Point mutants of a minibinder against a Dyadobacter plasmid stabilization system protein

Target, a plasmid stabilization system protein from Dyadobacter: MVNKHYQILWDTVALVQFKEIFVYIRKDSYQNALKVKNRIVKCVDNLKSEPRRYKPDQFRLDGDKAFRSFEVYNIRITYFIDDANLKVNIIRVWSTKQEPLTY

Starting binder, 85 residues: MSVEEIKKLSKKEQKKAAQEVFDFMIDIGAAKFGIVNMMKFVYRFAGADDEGLKNLIDESLKNPDGLSDKEIKEMIQLVLDVSFN

Predicted starting complex, target first:
């Protein structure tokens, strides 16, 4: 069975959020910041072949099932599957230690 | 920081912020397509008007993996210098 391969694209908001989390953790522990960064990158990389691995995002108000999310180390990663262009768009990287934001 | 908040920054501060985004993209192993696409975003965000650079970015999007790591870094600096001069 031939599996489709998706290209990962990082939205600007998600990139800034991811960088800010990395910098925040790095102030306390460079090794922990690397661990968090590498785990997020690995989980996102898996979406290239398994874009529907994670469930639809419960905080997406319109209920669009192309919007999905997962959590790593109290960090929620939200992404959008663009099947027409074979792309996975990473749209949010947000700490779950605060009240979840809808979008 | 939102796009609206970044627009309130000085050109020098905007350049630094964009540089940091590109540095982070390289650090996380972002695809070359993604990095060149970010060059296009930065170019447009800054309201740059350099036809040669615009064409270089657009041509690079057709085959971004044909660019070496050195060429990617050189293009990032060119984009930053043109966009936030």
């Amino acid at each position: 069975m031939v599996n489709k391969h998706y290209q990962i694209l990082w939205d600007t908001v998600a990139l800034v959020q991811f960088k800010e989390i990395f910098v925040y953790i790095r102030k306390d522990s460079y090794q922990n910041a690397l661990k968090v960064k590498n785990r997020i990158v690995k989980c996102v990389d898996n979406l290239k072949s398994e874009p529907r691995r994670y469930k639809p995002d419960q905080f997406r108000l319109d209920g669009d099932k192309a919007f999905r999310s997962f959590e790593v180390y109290n960090i929620r990663i939200t992404y959008f599957i663009d099947d027409a262009n074979l792309k996975v768009n990473i749209i949010r990287v947000w700490s779950t230690k605060q009240e979840p934001l809808t979008y | 920081m939102s796009v609206e908040e970044i627009k309130k920054l000085s050109k020098k501060e905007q350049k630094k912020a964009a540089q940091e985004v590109f540095d982070f993209m390289i650090d996380i192993g972002a695809a070359k397509f993604g990095i060149v696409n970010m060059m296009k975003f930065v170019y447009r965000f800054a309201g740059a008007d350099d036809e040669g650079l615009k064409n270089l970015i657009d041509e690079s999007l057709k085959n971004p993996d044909g660019l070496s790591d050195k060429e990617i870094k050189e293009m990032i600096q060119l984009v930053l210098d043109v966009s936030f001069n």

The site combined a helical surface of the target with an adjoining strand. On binder helix 2, F24, M25 and I28 covered a largely hydrophobic patch that included target W10, L15, F18, F22 and V41, while binder E20 and D27 formed salt bridges with target K19 and K37, respectively. On binder helix 3, F33 lay against Q7 and L9 of the target strand, and M38 met target T12. All structures and changes in binding described here came from computational prediction, and none was measured experimentally. Each mutant was made from, and compared with, the best design up to that point, called the baseline.

(1) V3→E placed a charge in binder helix 1, where the valine had no persistent contact with the target. The mutant came out far behind in the prediction, and its complex could not be modelled reliably. Interface contacts did not explain the loss, although an effect on the binder's own fold was possible.

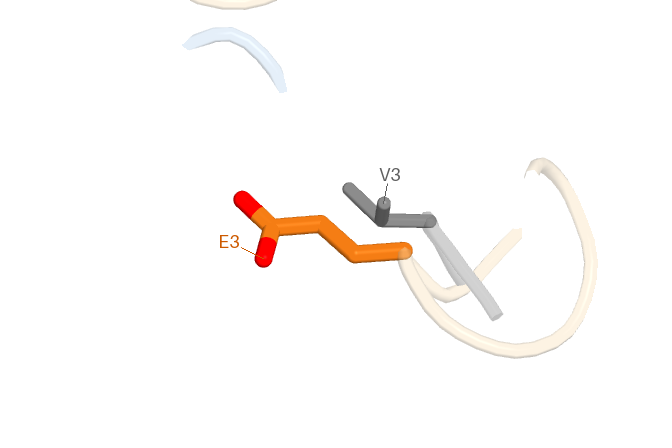
Binder V3→E, with the old side chain gray and the new one orange; target residues, blue in close-ups, are too distant to be drawn here. Only one of the repeated predictions is pictured each time, with dashes for its possible hydrogen bonds; the text follows the consensus of the predictions, so the two can differ.

(2) F24→Q put a polar amide in helix 2, replacing a ring that rested against target L15, F18, K19 and F22. The mutation was expected to reduce affinity greatly. No dependable binding mode emerged, probably because glutamine could not cover the target's leucine and two aromatic rings as a broad, nonpolar phenyl group did.

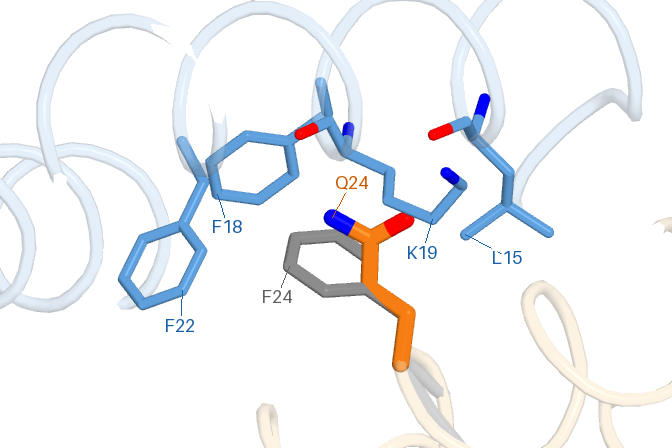
Binder F24→Q, overlaid on the baseline pose, with target L15, F18, K19 and F22.

(3) F24→H offered the same four target residues a different aromatic ring. This mutant underperformed severely in silico, and its placement on the target was uncertain. Histidine is smaller and more polar than phenylalanine, so the two substitutions together suggested that the position needed hydrophobic bulk, which a flat ring alone did not guarantee.

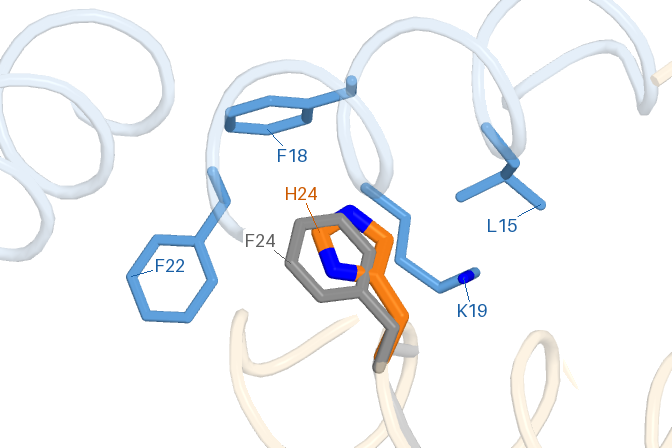
Binder F24→H, overlaid on the baseline pose, with target L15, F18, K19 and F22.

(4) I28→V removed one carbon from a helix 2 side chain nestled among target W10, F18, K37 and V41. The mutant fell far behind in the prediction and gave no trustworthy complex. Valine kept the branching and nonpolar character of isoleucine, which pointed to insufficient reach into the patch as the likely cause.

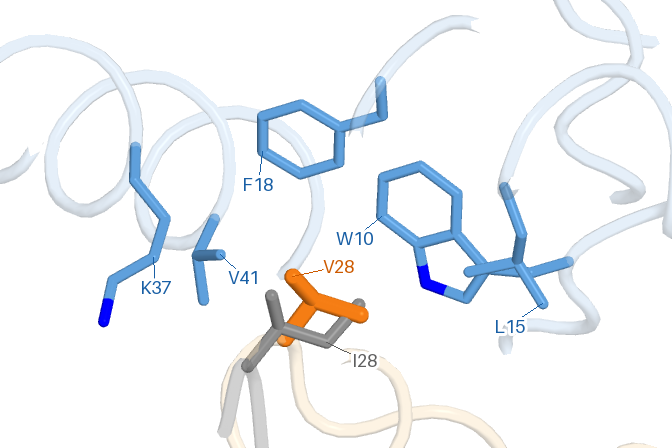
Binder I28→V among target W10, L15, F18, K37 and V41.

(5) G34→S added a small hydroxyl-bearing side chain in helix 3, where glycine had only grazed target L9. The mutation was expected to enhance affinity greatly, and the mutant became the baseline. S34 formed a hydrogen bond to the backbone of target W10, and binder M38 gained contact with target L15. Exposed backbone groups on a strand make well-positioned polar partners, and engaging one plausibly anchored helix 3.

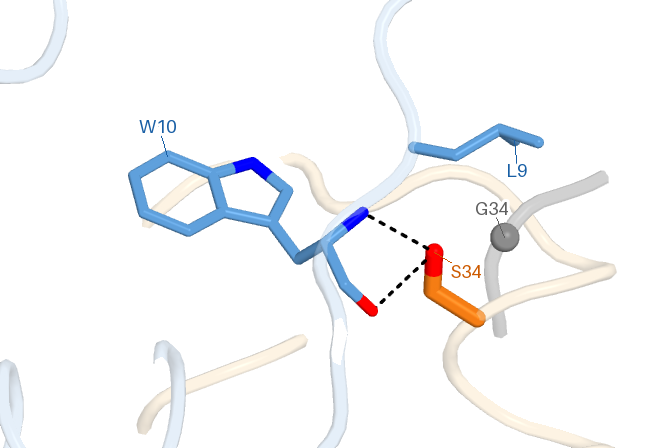
Binder G34→S beside target L9 and W10.

(6) M38→L introduced a branched side chain in helix 3, where methionine now lay across target T12 and L15. The mutant underperformed in silico. L38 held on to T12 alone, although binder V21 reached target L15 and binder S34 gained a hydrogen bond to the backbone of target I8. The longer, more flexible methionine may have been better at spanning T12 and L15.

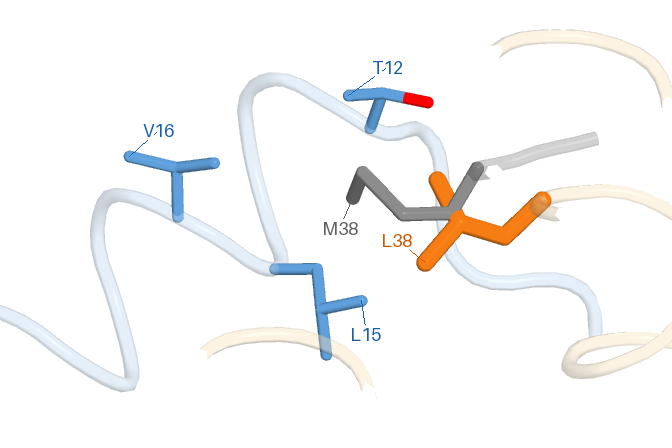
Binder M38→L with target T12, L15 and V16.

(7) M25→E substituted a carboxylate for the helix 2 methionine that leaned on target L15. The change was expected to reduce affinity sharply, and no reliable bound arrangement was found. A charge pressed against leucine gives up water without gaining a partner, which was a likely source of the penalty.

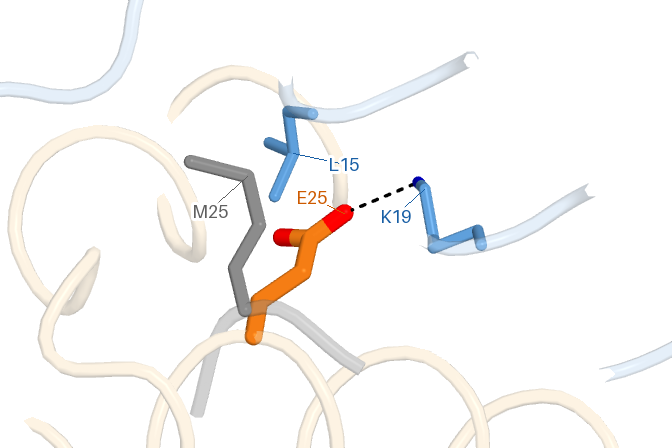
Binder M25→E near target L15 and K19.

(8) D65→S removed the charge from a binder loop residue in marginal contact with target Q7. The mutant came out about level in the prediction and was not retained. Serine made no lasting contact with the target, suggesting that neither the charge nor the brush with Q7 had contributed much.

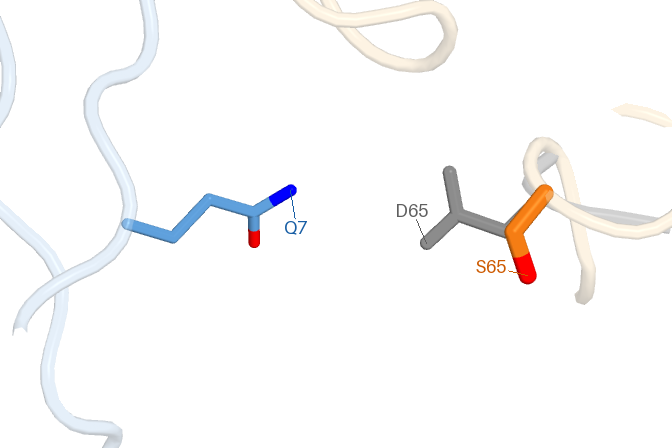
Binder D65→S near target Q7.

(9) D65→V replaced the same aspartate, at the fringe of target Q7, with a branched hydrophobic residue. This mutant came out behind in the prediction. Like serine, valine had no regular target contact, so the interface did not account for the difference between them. The loop may simply have accommodated small polar residues more easily.

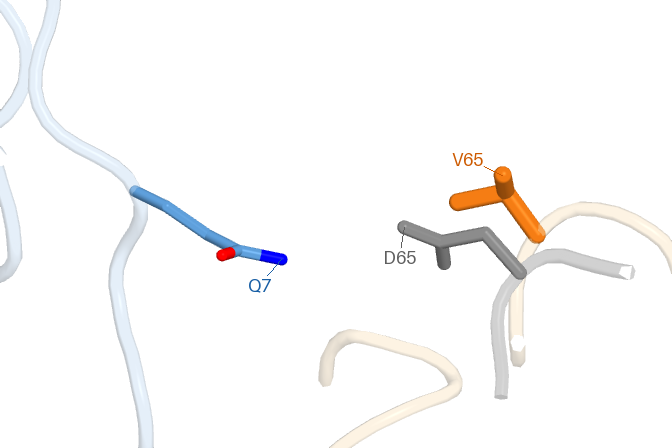
Binder D65→V near target Q7.

(10) F33→E exchanged the helix 3 ring lying on target L9 for an acidic side chain. The mutant outperformed the baseline in silico, and E33 was carried forward with S34. Glutamate preserved the packing against L9 and added a salt bridge to target K87. Its methylene groups apparently supplied enough nonpolar contact, while its tip used a nearby charge that phenylalanine had left unpaired.

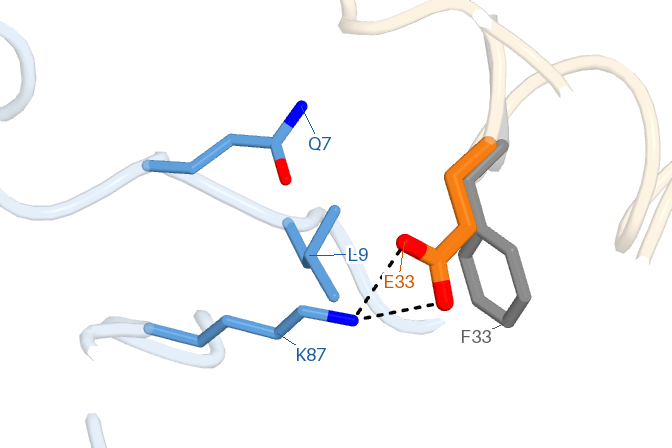
Binder F33→E with target Q7, L9 and K87.

(11) L9→E altered the binder's own L9, a loop residue that did not consistently touch the target. Predicted affinity was essentially unchanged, and the baseline stood. The glutamate also stayed clear of the target, presumably leaving its charge in solvent.

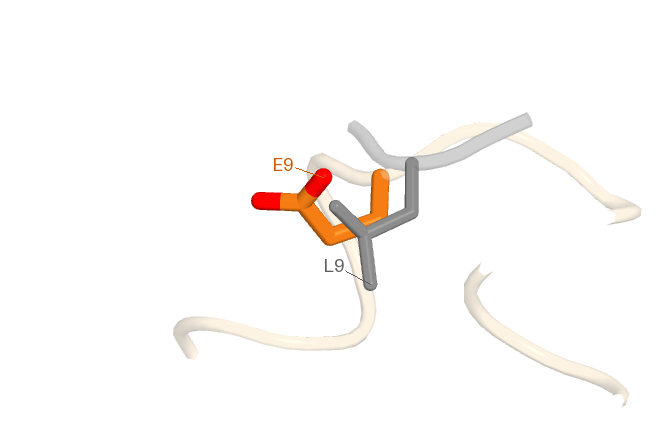
Binder L9→E, with no target residue close enough to be drawn.

(12) L78→I shifted the branch point of a side chain in binder helix 5, away from the interface. The mutant performed on a par with the baseline in silico and was set aside. Isoleucine likewise formed no stable target contact, and the binder seemed to tolerate either isomer.

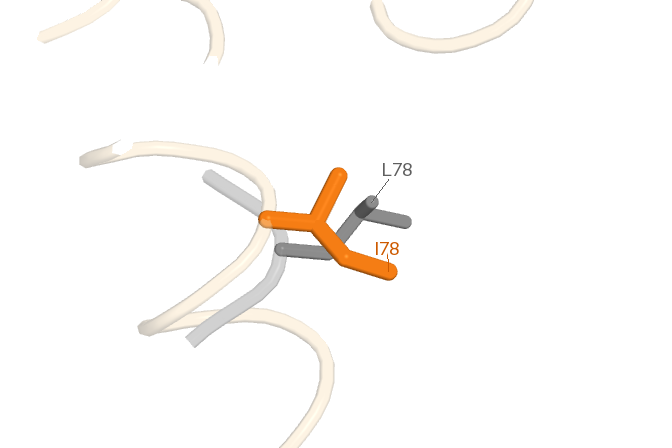
Binder L78→I, with no target residue in drawing range.

(13) M38→L was tested again, now alongside E33, with the methionine still resting on target T12 and L15. The mutant came out behind in the prediction. Leucine only skimmed those two residues, while binder V21 and F24 picked up contact with L15. The agreement with mutant 6 supported the inference that methionine's reach mattered, even when neighbors closed in on L15.

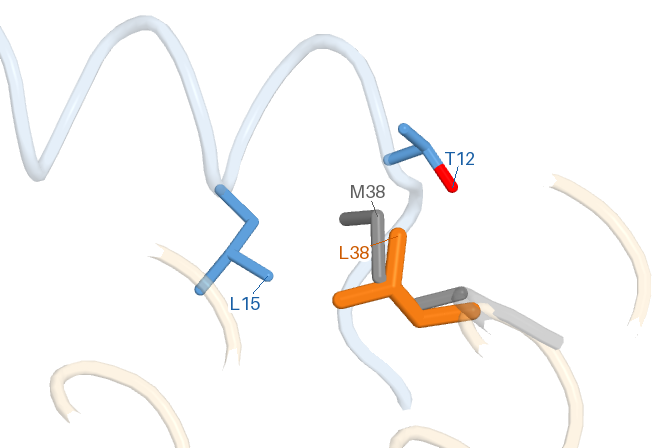
Binder M38→L with target T12 and L15.

(14) A31→W placed a large indole in the loop between binder helices 2 and 3, where alanine lightly touched target Q7, I8 and L9. The mutation was expected to reduce affinity. Tryptophan did pack against target Q7, L9 and K87, so fuller contact was not in itself an advantage. It may have strained the loop or crowded the pairing of binder E33 with K87, but the contacts established neither.

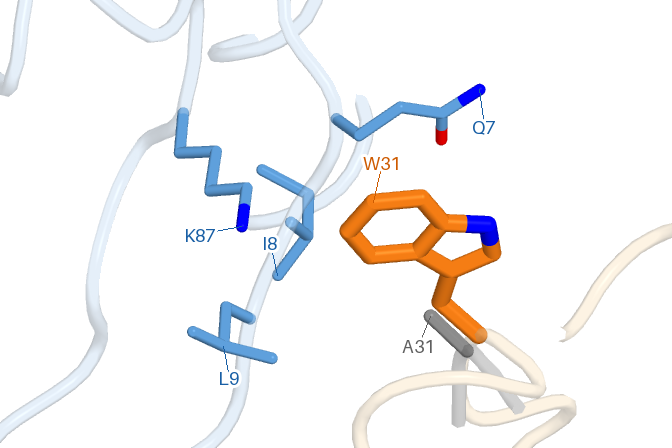
Binder A31→W with target Q7, I8, L9 and K87.

(15) M25→A cut the helix 2 side chain facing target L15 down to a methyl group. The mutant came out far ahead in the prediction, and A25 joined E33 and S34 in the baseline. Alanine still contacted L15, while binder V21 settled against target L15 and V16 and binder S34 gained packing against target W10. Removing bulk probably let the surfaces fit more closely. Read with mutant 7, this suggested a position suited to a small, nonpolar residue.

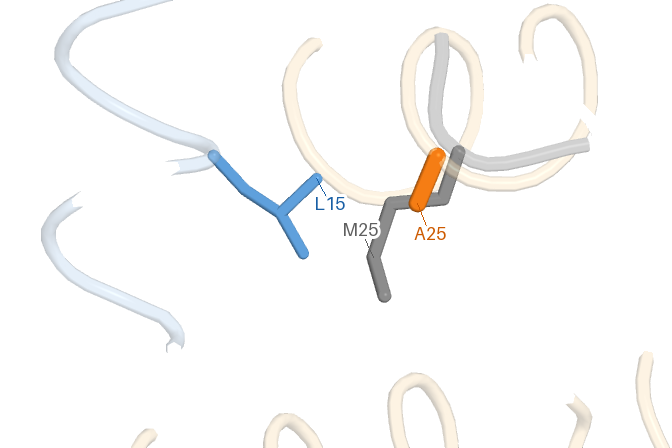
Binder M25→A facing target L15.

(16) E20→I replaced the helix 2 glutamate that formed a salt bridge with target K19. The mutation was expected to leave affinity about the same and was not adopted. Isoleucine packed against K19 instead. Lysine has a long hydrocarbon stem beneath its charge, and contact there may have offset the lost ion pair.

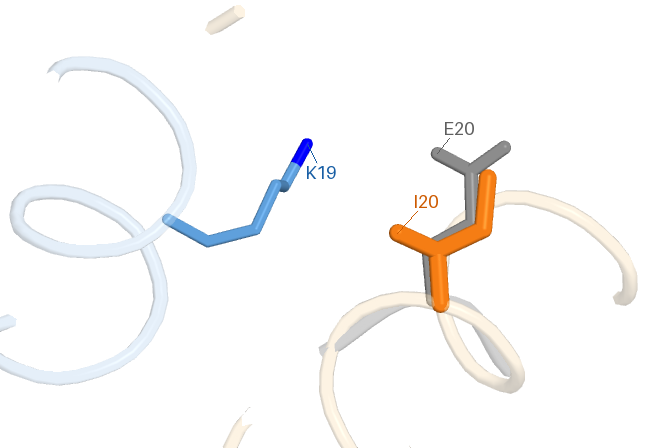
Binder E20→I beside target K19.

(17) S34→L put a larger, nonpolar residue in place of the serine that lay against target W10 and hydrogen-bonded to its backbone. The mutant underperformed by a wide margin in silico. Leucine touched W10 but made no hydrogen bond. Binder E33 lost target L9 and K87, and binder M38 lost target T12; on helix 2, V21 gained target K19, and F24 and I28 gained target L15. The pattern suggested that the added bulk levered helix 3 away and tilted the binder.

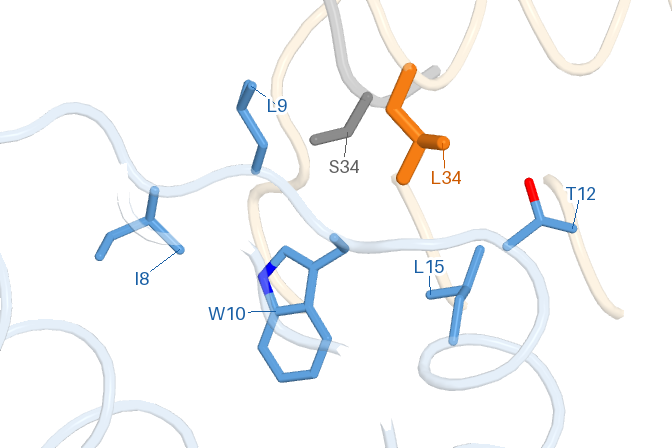
Binder S34→L with target I8, L9, W10, T12 and L15.

(18) I28→L changed the shape, at constant size, of the side chain surrounded by target W10, F18, K37 and V41. The mutant was roughly even with the baseline in the prediction, and isoleucine stayed. Leucine reached the same target residues. Set against the valine of mutant 4, this implied that hydrophobic volume and reach mattered more than the branching pattern.

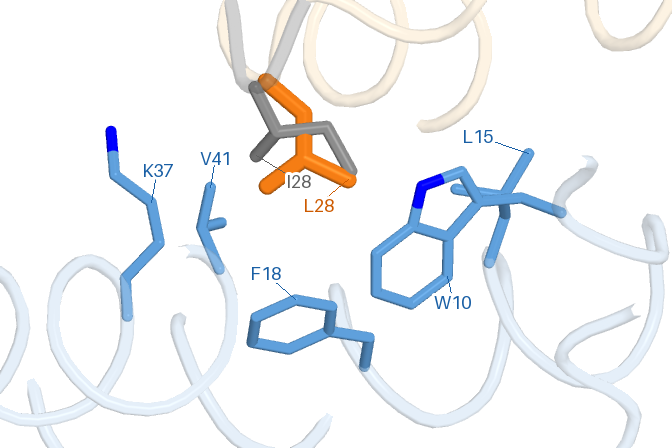
Binder I28→L among target W10, L15, F18, K37 and V41.

(19) S34→Y replaced the serine bonded to the backbone of target W10 with a residue carrying its hydroxyl on an aromatic ring. The mutation was expected to reduce affinity greatly, and the binder could not be placed with confidence. The ring was probably too large for the space beside the strand, and its hydroxyl too far out to stand in for that of serine.

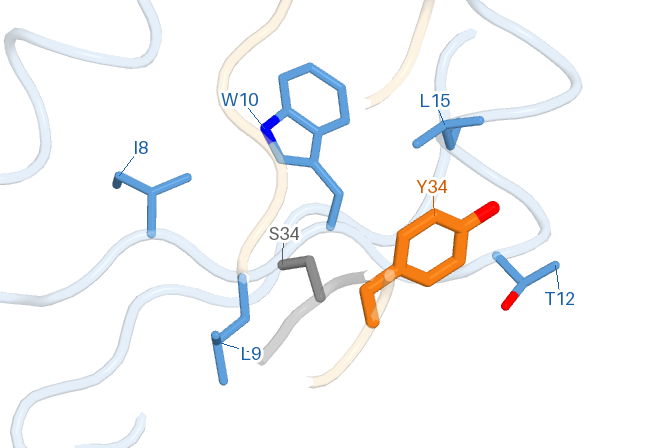
Binder S34→Y with target I8, L9, W10, T12 and L15.

The best design overall was mutant 15, which carried M25→A/F33→E/G34→S. It came out far ahead of the starting binder in the prediction, and its interface was modelled with confidence.

Final binder: MSVEEIKKLSKKEQKKAAQEVFDFAIDIGAAKESIVNMMKFVYRFAGADDEGLKNLIDESLKNPDGLSDKEIKEMIQLVLDVSFN

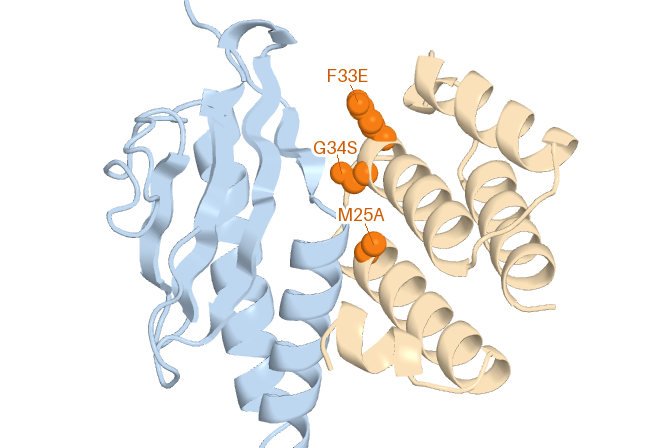
The final complex, with the target pale blue, the binder pale orange and the side chains changed by M25→A/F33→E/G34→S as orange spheres.

Against the helical surface of this target, the predictions favored closely fitted hydrophobic residues on binder helix 2. These were phenylalanine at position 24, against target F18, K19, F22 and K37; isoleucine or leucine at 28, against target W10, F18, K37 and V41; and a small alanine at 25, which accompanied packing of binder V21 on target L15 and V16. Binder E20 and D27 paired with the flanking target lysines, although isoleucine served about equally at 20 and position 27 was never varied.

On binder helix 3, the predictions favored serine at 34 for a hydrogen bond to the backbone of target W10, glutamate at 33 to engage target L9 and K87, and methionine at 38 to span target T12 and L15. In the final model, binder F41 also touched target T12 and the backbone of binder M1 hydrogen-bonded to target E20, but neither contribution was tested. The predictions disfavored polar residues at binder position 24, an acidic residue at 25, shorter side chains at 28 and 38, and bulk at 31 and especially 34. Glutamate at 3 and valine at 65 were also disfavored, despite lying outside the main interface.